The target was a cobalamin (vitamin B12)-binding domain protein, and the binder was a helical minibinder of 93 residues.

Target sequence: MKTYRILIAKPGLDGHDRGAKVVAHALRDAGFEVIYTGLRQTPEQIVKTAIQEDVDLIGLSILSGAHIELTRKVLELMKKEGIENIPIIVGGIIPPEDVPILLNMGVKKVFGPGTLLSEIIKEVKAILEEGVTKASGS

Starting binder sequence: MLKLKLKEIKKYAERYAKLSLIFAENGKLSEEDQEDYKEIGSKFYEAIMADEEDKKEYKKIAKEDESSEDDEIDRYDPAIYYAFRYYYLEARR

The predicted pose of the binder on its target:
């Protein structure tokens, strides 16, 4: 059985990362390999780490209000580097009106504050299993 | 209850988001932009310290972040988080 590797990252100036740490621990407890890059990463640093670590999923945690544009920068760099097929999830302080915008950009799931850890784990598993099914079912 | 008008909170939140994008692009902030960050943090911090219920919540957040009120950056990050949690998730509705 493949052990999936997940990158959890905070792009931009966010100085509060308890939520990102809690999610990283819960995913580790669920059997994933998890890399948490810490505070204040650039999109370039995030994409470089994703390539270097050969990750299967990227999770962005954003509280700055710049979540749409920060996510866009990450997605654009992923396309430039040829890794656009890696699924992205976004969480943090995300106003509900911005969720459809992020989903339309290609984000697989968006999680607001207060989302249960069990729900996040369930959705991450589903996203990763969907990728395997698609590759197999061709 | 944060002691700033919604229009003031919106202004500071939009300025902070712009600084976050500048950082995302350059990996750093200029001296002028660092001072702008500090101004935003100080405005939220001052408003929080003016209300006893806001202070209580700030102290919980600062403890979670292991922040020190003696350090200017550590002091402002929990204040910014509290203000943004209020603004983006509660007050705009």
């Amino acid at each position: 059985m493949k052990t999936y590797r997940i990158l959890i990252a905070k792009p931009g100036l966010d100085g509060h990362d308890r939520g990102a740490k809690v999610v990283a621990h819960a995913l580790r407890d669920a059997g994933f390999e998890v890399i948490y890059t810490g505070l204040r990463q650039t999109p370039e640093q995030i994409v470089k780490t994703a390539i270097q670590e050969d990750v299967d999923l990227i999770g962005l945690s954003i509280l700055s209000g710049a979540h749409i544009e920060l996510t866009r920068k990450v997605l654009e760099l992923m396309k430039k580097e040829g890794i656009e097929n890696i699924p992205i999830i976004v969480g943090g302080i995300i106003p509900p009106e911005d969720v459809p915008i992020l989903l339309n950009m290609g984000v697989k799931k968006v999680f607001g504050p207060g989302t249960l850890l069990s729900e996040i784990i369930k959705e991450v598993k589903a996203i990763l299993e969907e990728g395997v099914t698609k590759a197999s079912g061709s | 209850m944060l002691k700033l008008k919604l229009k003031e909170i919106k202004k500071y939140a939009e300025r902070y988001a712009k600084l976050s994008l500048i950082f995302a692009e350059n990996g750093k902030l200029s001296e002028e932009d660092q001072e702008d960050y500090k101004e935003i943090g100080s405005k939220f911090y001052e408003a929080i310290m003016a209300d006893e219920e806001d202070k209580k919540e700030y102290k919980k957040i600062a403890k979670e972040d292991e922040s020190s009120e003696d350090d200017e950056i550590d002091r402002y990050d929990p204040a910014i988080y509290y203000a943004f949690r209020y603004y983006y998730l509660e007050a705009r509705r």

The site consisted largely of target loops, spanning Gly12 to Asp17, Arg40 to Thr42, Leu63 to Ala66 and Ile93 to Pro95, with neighboring helices contributing residues such as Leu70, Lys73 and Glu97. The starting binder met it mainly through its first and fourth helices. All structures and outcomes were computed by comparing predicted interfaces, and none was measured. Each design was made from, and compared with, the best one so far, called the baseline.

## Design 1: positions 23 and 84

With glutamate in place of Phe23 and leucine in place of Phe84, the predicted binding outcome against the starting baseline was a wash. In the binder's first helix, Glu23 kept the ring's contacts with target Gly12, Leu13 and Arg40 and added a salt bridge to that arginine. Binder Asp77 lost its own bridge to the same residue, so one charge pair may simply have replaced another. Leu84, in the fourth helix, lay against target Ser64 as the phenylalanine had. Neither mutation was kept.

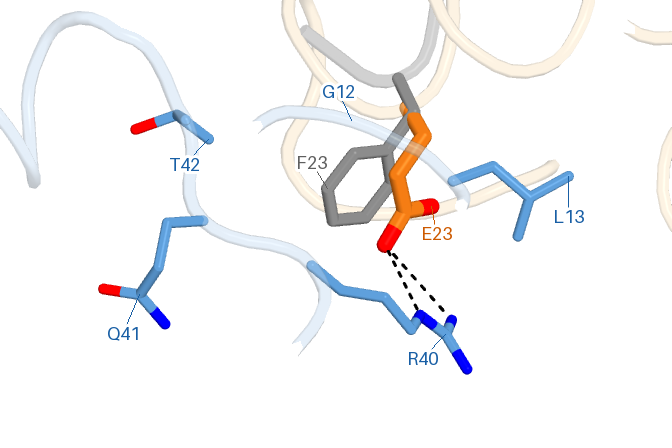
Glutamate (orange) in place of Phe23 (gray), with target Gly12, Leu13, Arg40, Gln41 and Thr42 in blue. Only one of the repeated predictions is pictured each time, with dashes for its possible hydrogen bonds; the text counts only contacts that most of the models share.

## Design 2: position 29

The binder was given tyrosine in place of Leu29, and its predicted affinity fell. Both side chains reached target Leu13 from a binder loop, so the contacts did not explain the decline. A compact aliphatic group may suit this hydrophobic partner better than a large ring with a hydroxyl. Leucine stayed.

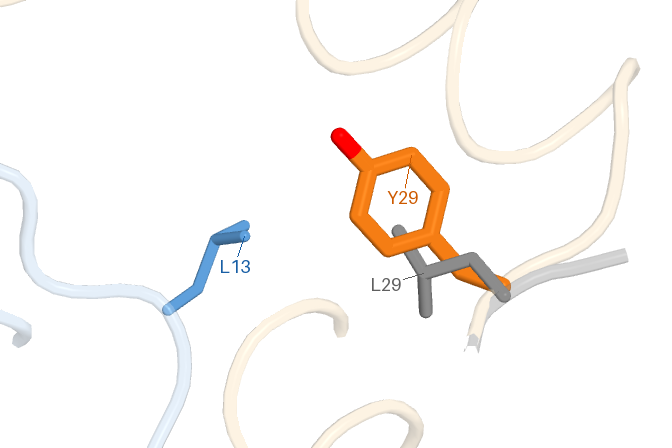
Tyrosine in place of Leu29, beside target Leu13.

## Design 3: position 84

Put simply, methionine in place of Phe84 was predicted to make the binder hold the target more tightly. The phenylalanine had rested on target Ser64, whereas methionine only grazed Leu63, Ser64 and Ile93, and binder Ser20 lost its hydrogen bond to the backbone of target Leu13. These changes offered no obvious reason for a gain, although a flexible chain may have let the fourth helix settle more easily than a rigid ring did. This design became the baseline.

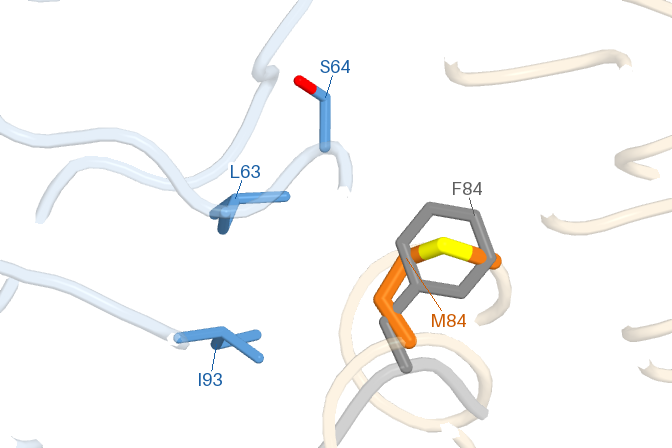
Methionine in place of Phe84, with target Leu63, Ser64 and Ile93.

## Design 4: positions 23 and 92

The next design carried threonine in place of Phe23 and methionine in place of Arg92, and predicted affinity worsened sharply. The short threonine still touched target Gly12 and Leu13 but no longer reached Arg40, which also lost its hydrogen bond from binder Tyr37. Uncharged Met92, in the binder's terminal loop, gave up the salt bridge to target Glu97 and found no stable partner. Binder Ser20 gained hydrogen bonds to the target's Leu13 backbone and Ser64, evidently without compensating. The loss could not be assigned to either mutation alone, and both were discarded.

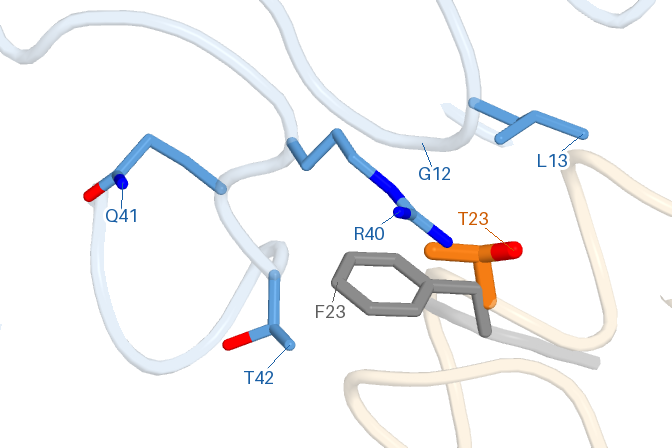
Threonine in place of Phe23, near target Gly12, Leu13 and Arg40.

## Design 5: position 16

Arginine in place of Tyr16 was strongly unfavorable for predicted binding. From the first helix, the tyrosine had lain against target Leu13 and Ser64 and hydrogen-bonded to the Leu13 backbone. Arginine kept the Ser64 contact and formed a salt bridge with target Asp14, but left Leu13, while binder Tyr37 shifted from target Arg40 to Leu13. An exposed charge pair was probably a poor exchange for a ring covering a hydrophobic side chain. The baseline was unchanged.

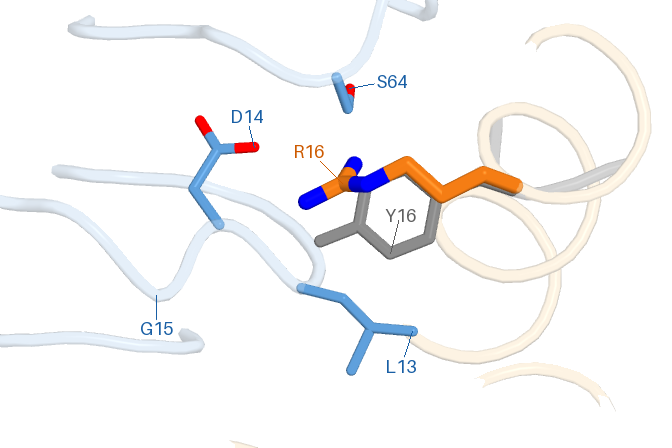
Arginine in place of Tyr16, with target Leu13, Asp14, Gly15 and Ser64.

## Design 6: position 17

For isoleucine in place of Ala17, the computed outcome was a large loss against the baseline. Both residues faced target Gly65 and Ala66 from the first helix. Such small target residues allow a helix to approach closely, and a branched side chain may have disturbed that fit. Binder Tyr37 again lost its hydrogen bond to target Arg40, and new packing by binder Ser20 and Arg85 did not rescue the design. Alanine was retained.

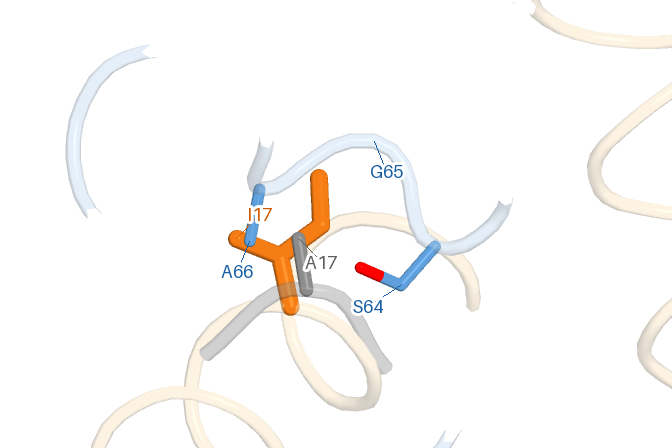
Isoleucine in place of Ala17, facing target Ser64, Gly65 and Ala66.

## Design 7: position 92

When the binder received valine in place of Arg92, its modelled affinity dropped. Valine exchanged the salt bridge to target Glu97 for nonpolar contact with Pro95. Packing also thinned elsewhere, between binder Tyr81 and target Leu63, binder Tyr88 and target Ile93, and binder Asp65 and target His16, although binder Ser20 and Met84 gained contacts. The cost may therefore have been spread beyond the lost bridge. The mutation was dropped.

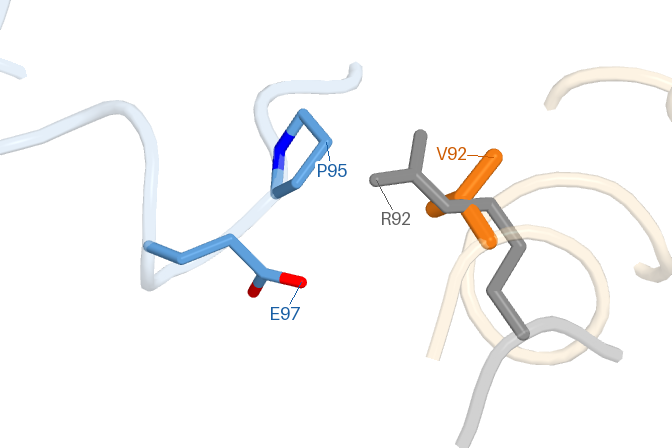
Valine in place of Arg92, near target Pro95 and Glu97.

## Design 8: positions 16 and 92

Phenylalanine in place of Tyr16, together with glutamate in place of Arg92, was predicted to tighten the binder's grip. Phe16 preserved the packing against target Leu13 and Ser64 without the hydrogen bond, suggesting that the ring mattered more than the hydroxyl. Glu92 had no lasting contact with the target, but the adjacent binder Arg93 now lay against target Pro95 and, in this design, formed a salt bridge with Glu97. Neither mutation was tested alone, so the gain belonged to the pair, and both entered the new baseline.

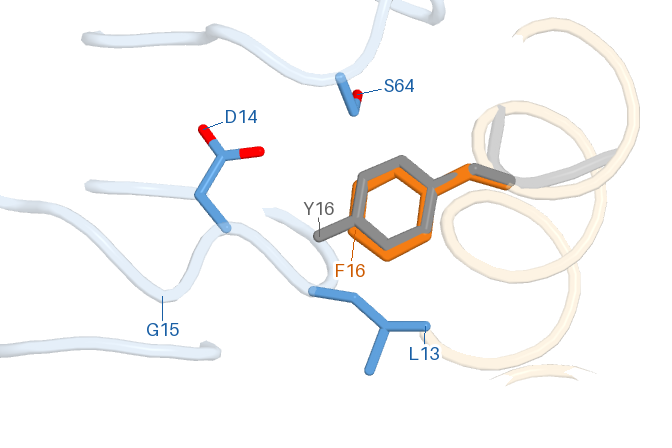
Phenylalanine in place of Tyr16, with target Leu13, Asp14, Gly15 and Ser64.

## Design 9: positions 73 and 88

This design had glutamate in place of Ile73 and asparagine in place of Tyr88, both in the fourth helix, and predicted affinity declined. The isoleucine had only brushed target Arg40, and glutamate formed no stable contact there despite its complementary charge. Asn88 still met target Ile93 and Pro95 but not Gly65, and binder Tyr37 lost its bond to target Arg40. A small amide plausibly covered this nonpolar patch less well than a ring, though the two effects were not separated. Neither mutation was adopted.

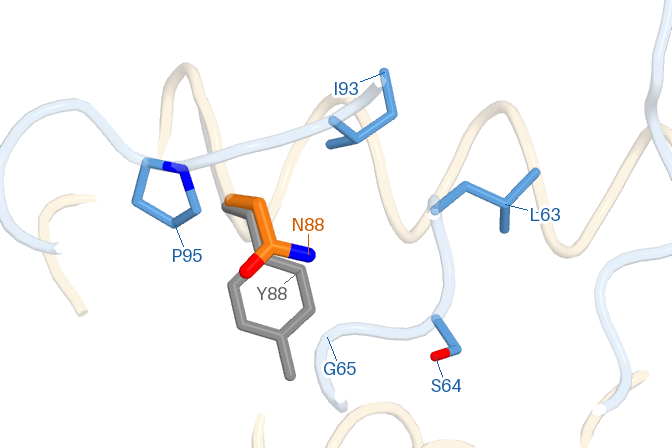
Asparagine in place of Tyr88, with target Gly65, Ile93 and Pro95 among the residues drawn.

## Design 10: position 92

Tyrosine in place of Glu92 was unfavorable for predicted binding. Unlike the glutamate, it lay against target Pro95 and Glu97, but binder Arg93 lost both its packing on the proline and its salt bridge. The ring appeared to displace a neighbor better suited to that acidic edge of the site. Glutamate remained.

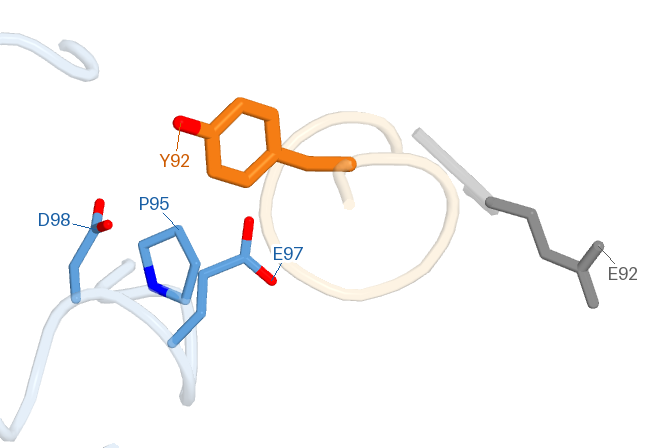
Tyrosine in place of Glu92, with the old binder laid onto the new pose, near target Pro95, Glu97 and Asp98.

## Design 11: position 17

With tryptophan in place of Ala17, the predicted result was a loss relative to the baseline. The large ring reached only the same target residues as alanine, Gly65 and Ala66, while binder Arg93 came away from target Pro95. Together with the isoleucine result, this suggested little room for a larger residue, although the penalty did not simply grow with size. The baseline stood.

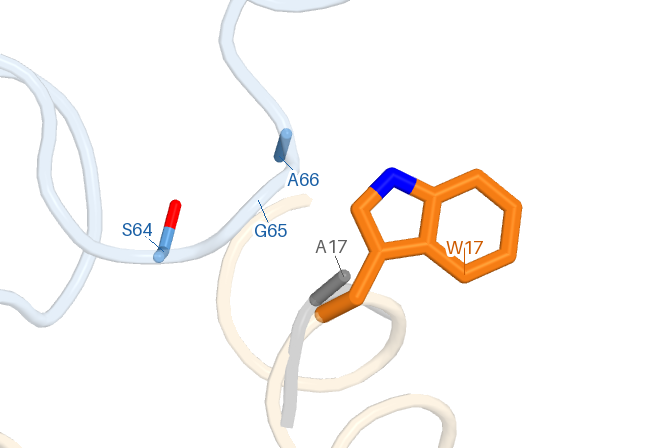
Tryptophan in place of Ala17, facing target Ser64, Gly65 and Ala66.

## Design 12: positions 21 and 92

The binder was modified with valine in place of Leu21 and tyrosine in place of Glu92, and its expected affinity fell. In the first helix, the shorter valine kept contact with target Glu69 but lost Ala66 and Leu70, while binder Glu25 gained packing against target Lys73. Tyr92 sat on target Pro95 and again cost binder Arg93 its contacts. Because the tyrosine had caused a predicted loss on its own, it could have accounted for this one. Both mutations were set aside.

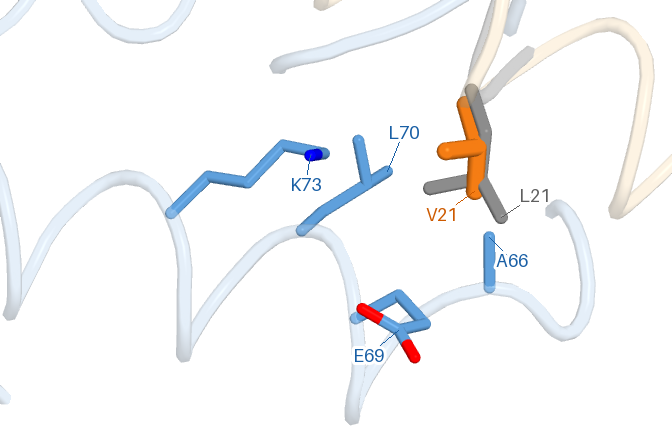
Valine in place of Leu21, with target Ala66, Glu69, Leu70 and Lys73.

## Design 13: position 16

Methionine in place of Phe16 was predicted to loosen the binder's hold. It lost the contact with target Leu13 and only skimmed Ser64, and binder Arg93 left target Pro95. Like arginine earlier, a flexible chain failed to cover Leu13, which pointed to a need for an aromatic ring and not merely a hydrophobic group. Phenylalanine was kept.

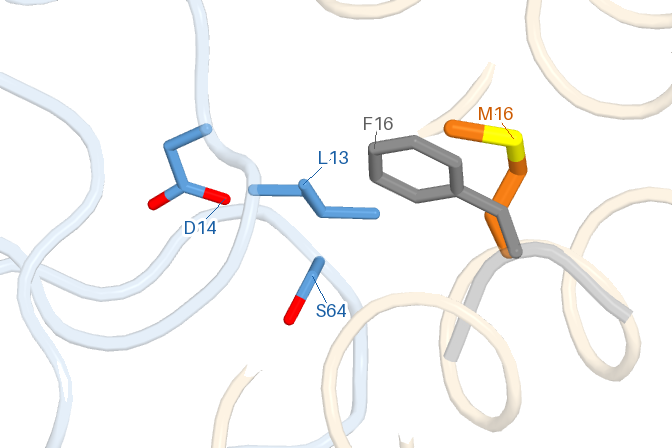
Methionine in place of Phe16, near target Leu13, Asp14 and Ser64.

## Design 14: position 66

With glycine in place of Glu66, predicted affinity was maintained. This binder loop position had no persistent contact with the target before or after, which was consistent with the side chain being dispensable. The mutation was not carried forward.

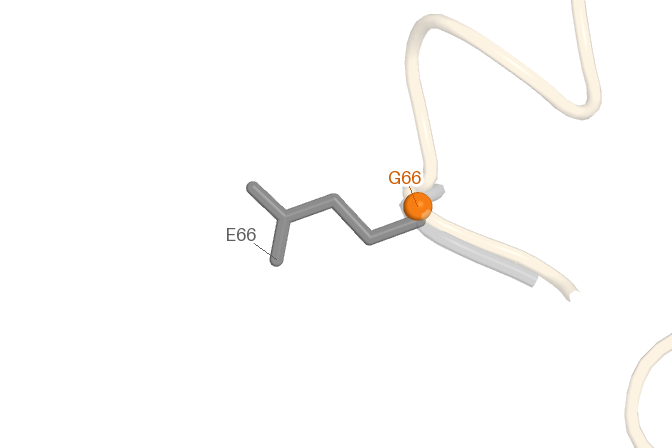
Glycine in place of Glu66, with no target residue close enough to be drawn.

## Design 15: position 20

Threonine in place of Ser20 was neutral for predicted binding. The serine, in the first helix, had lightly touched target Gly12, Leu13, Ser64, Ala66 and Leu70. With its extra methyl group, threonine packed more firmly against all of these except Leu13, but binder Ala17 lost contact with target Ala66. Packing seemed to have been redistributed without net benefit, and serine stayed.

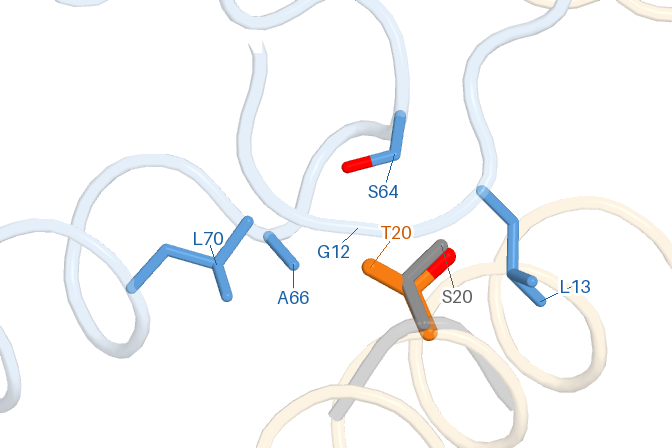
Threonine in place of Ser20, among target Gly12, Leu13, Ser64, Ala66 and Leu70.

## Design 16: positions 20 and 25

Combining threonine in place of Ser20 with aspartate in place of Glu25 left the computed outcome level with the baseline. Threonine made the same exchange of contacts as before. Asp25, also in the first helix, preserved the salt bridge to target Lys73, suggesting that either acidic side chain could reach the flexible lysine. Neither mutation was kept.

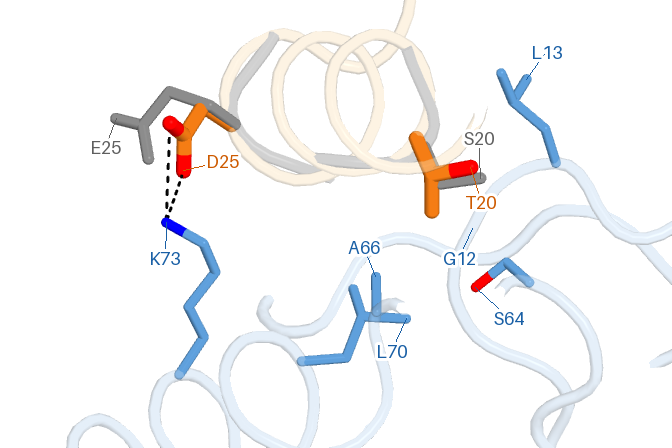
Threonine in place of Ser20 and aspartate in place of Glu25, with target residues including Ser64, Ala66, Leu70 and Lys73.

## Design 17: position 78

The binder was given isoleucine in place of Pro78, and its predicted affinity held steady. Neither residue engaged the target from this point in the fourth helix, and any effect of removing the proline's backbone constraint was not apparent. The baseline kept its proline.

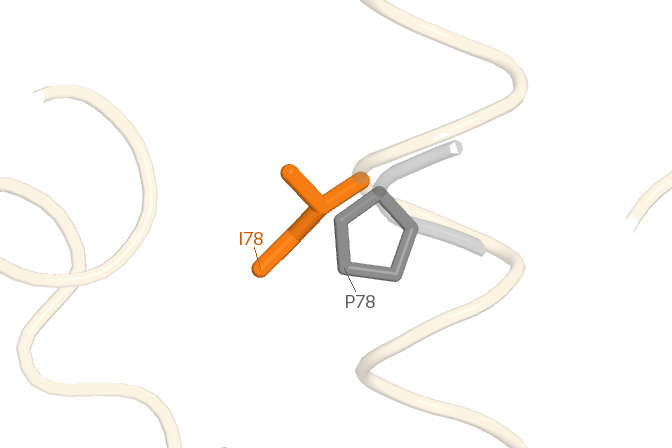
Isoleucine in place of Pro78, with no target residue near enough to be shown.

## Design 18: position 21

Valine in place of Leu21, on its own, was predicted to leave the binder holding the target about as tightly as before. It again kept target Glu69 and gave up Ala66 and Leu70, while binder Glu25 packed against target Lys73. This tolerance supported Tyr92 as the main cause of the loss in design 12. Leucine was retained.

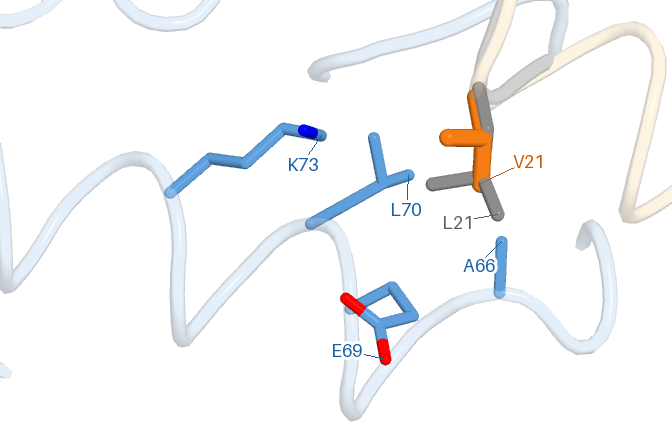
Valine alone in place of Leu21, with target Ala66, Glu69, Leu70 and Lys73.

## The best design and what the predictions favored

The best binder was design 8, which carried phenylalanine in place of Tyr16, methionine in place of Phe84 and glutamate in place of Arg92. Its interface was modelled with confidence, and its predicted binding was far better than that of the starting design.

Final binder sequence: MLKLKLKEIKKYAERFAKLSLIFAENGKLSEEDQEDYKEIGSKFYEAIMADEEDKKEYKKIAKEDESSEDDEIDRYDPAIYYAMRYYYLEAER

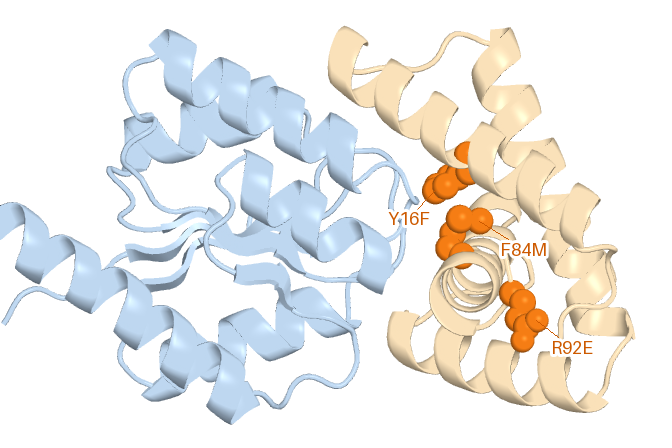
The whole final complex, with the target in pale blue, the binder in pale orange and the side chains that differ from the start as orange spheres.

The predictions favored a largely hydrophobic cover for target Leu13, supplied by binder Phe16, Phe23, Leu29 and Tyr37. They preferred an aromatic ring at position 16, leucine over tyrosine at 29, and a small alanine at 17, opposite target Gly65 and Ala66. Along the fourth helix, binder Tyr81, Tyr88 and Leu89 covered target Ile93 and its surroundings, and methionine was preferred to phenylalanine at 84.

Polar contacts bordered this core, pairing binder Tyr37 and Asp77 with target Arg40, binder Asp65 with target His16, binder Glu25 with target Lys73, and binder Arg93 with target Glu97. Most were not tested directly. Conservative changes at binder positions 20, 21 and 25 were tolerated, as were those tried away from the target at 66 and 78.

The predictions argued against bulk at binder position 17, flexible chains at 16, and valine or tyrosine at 92, where the best design had a glutamate that left the target contacts to Arg93. Designs that placed a small polar residue at 23 or 88 also fared worse, though each carried a second mutation. Above all, the predictions favored preserving the close fit around the target's loops over adding a contact that displaced an existing one.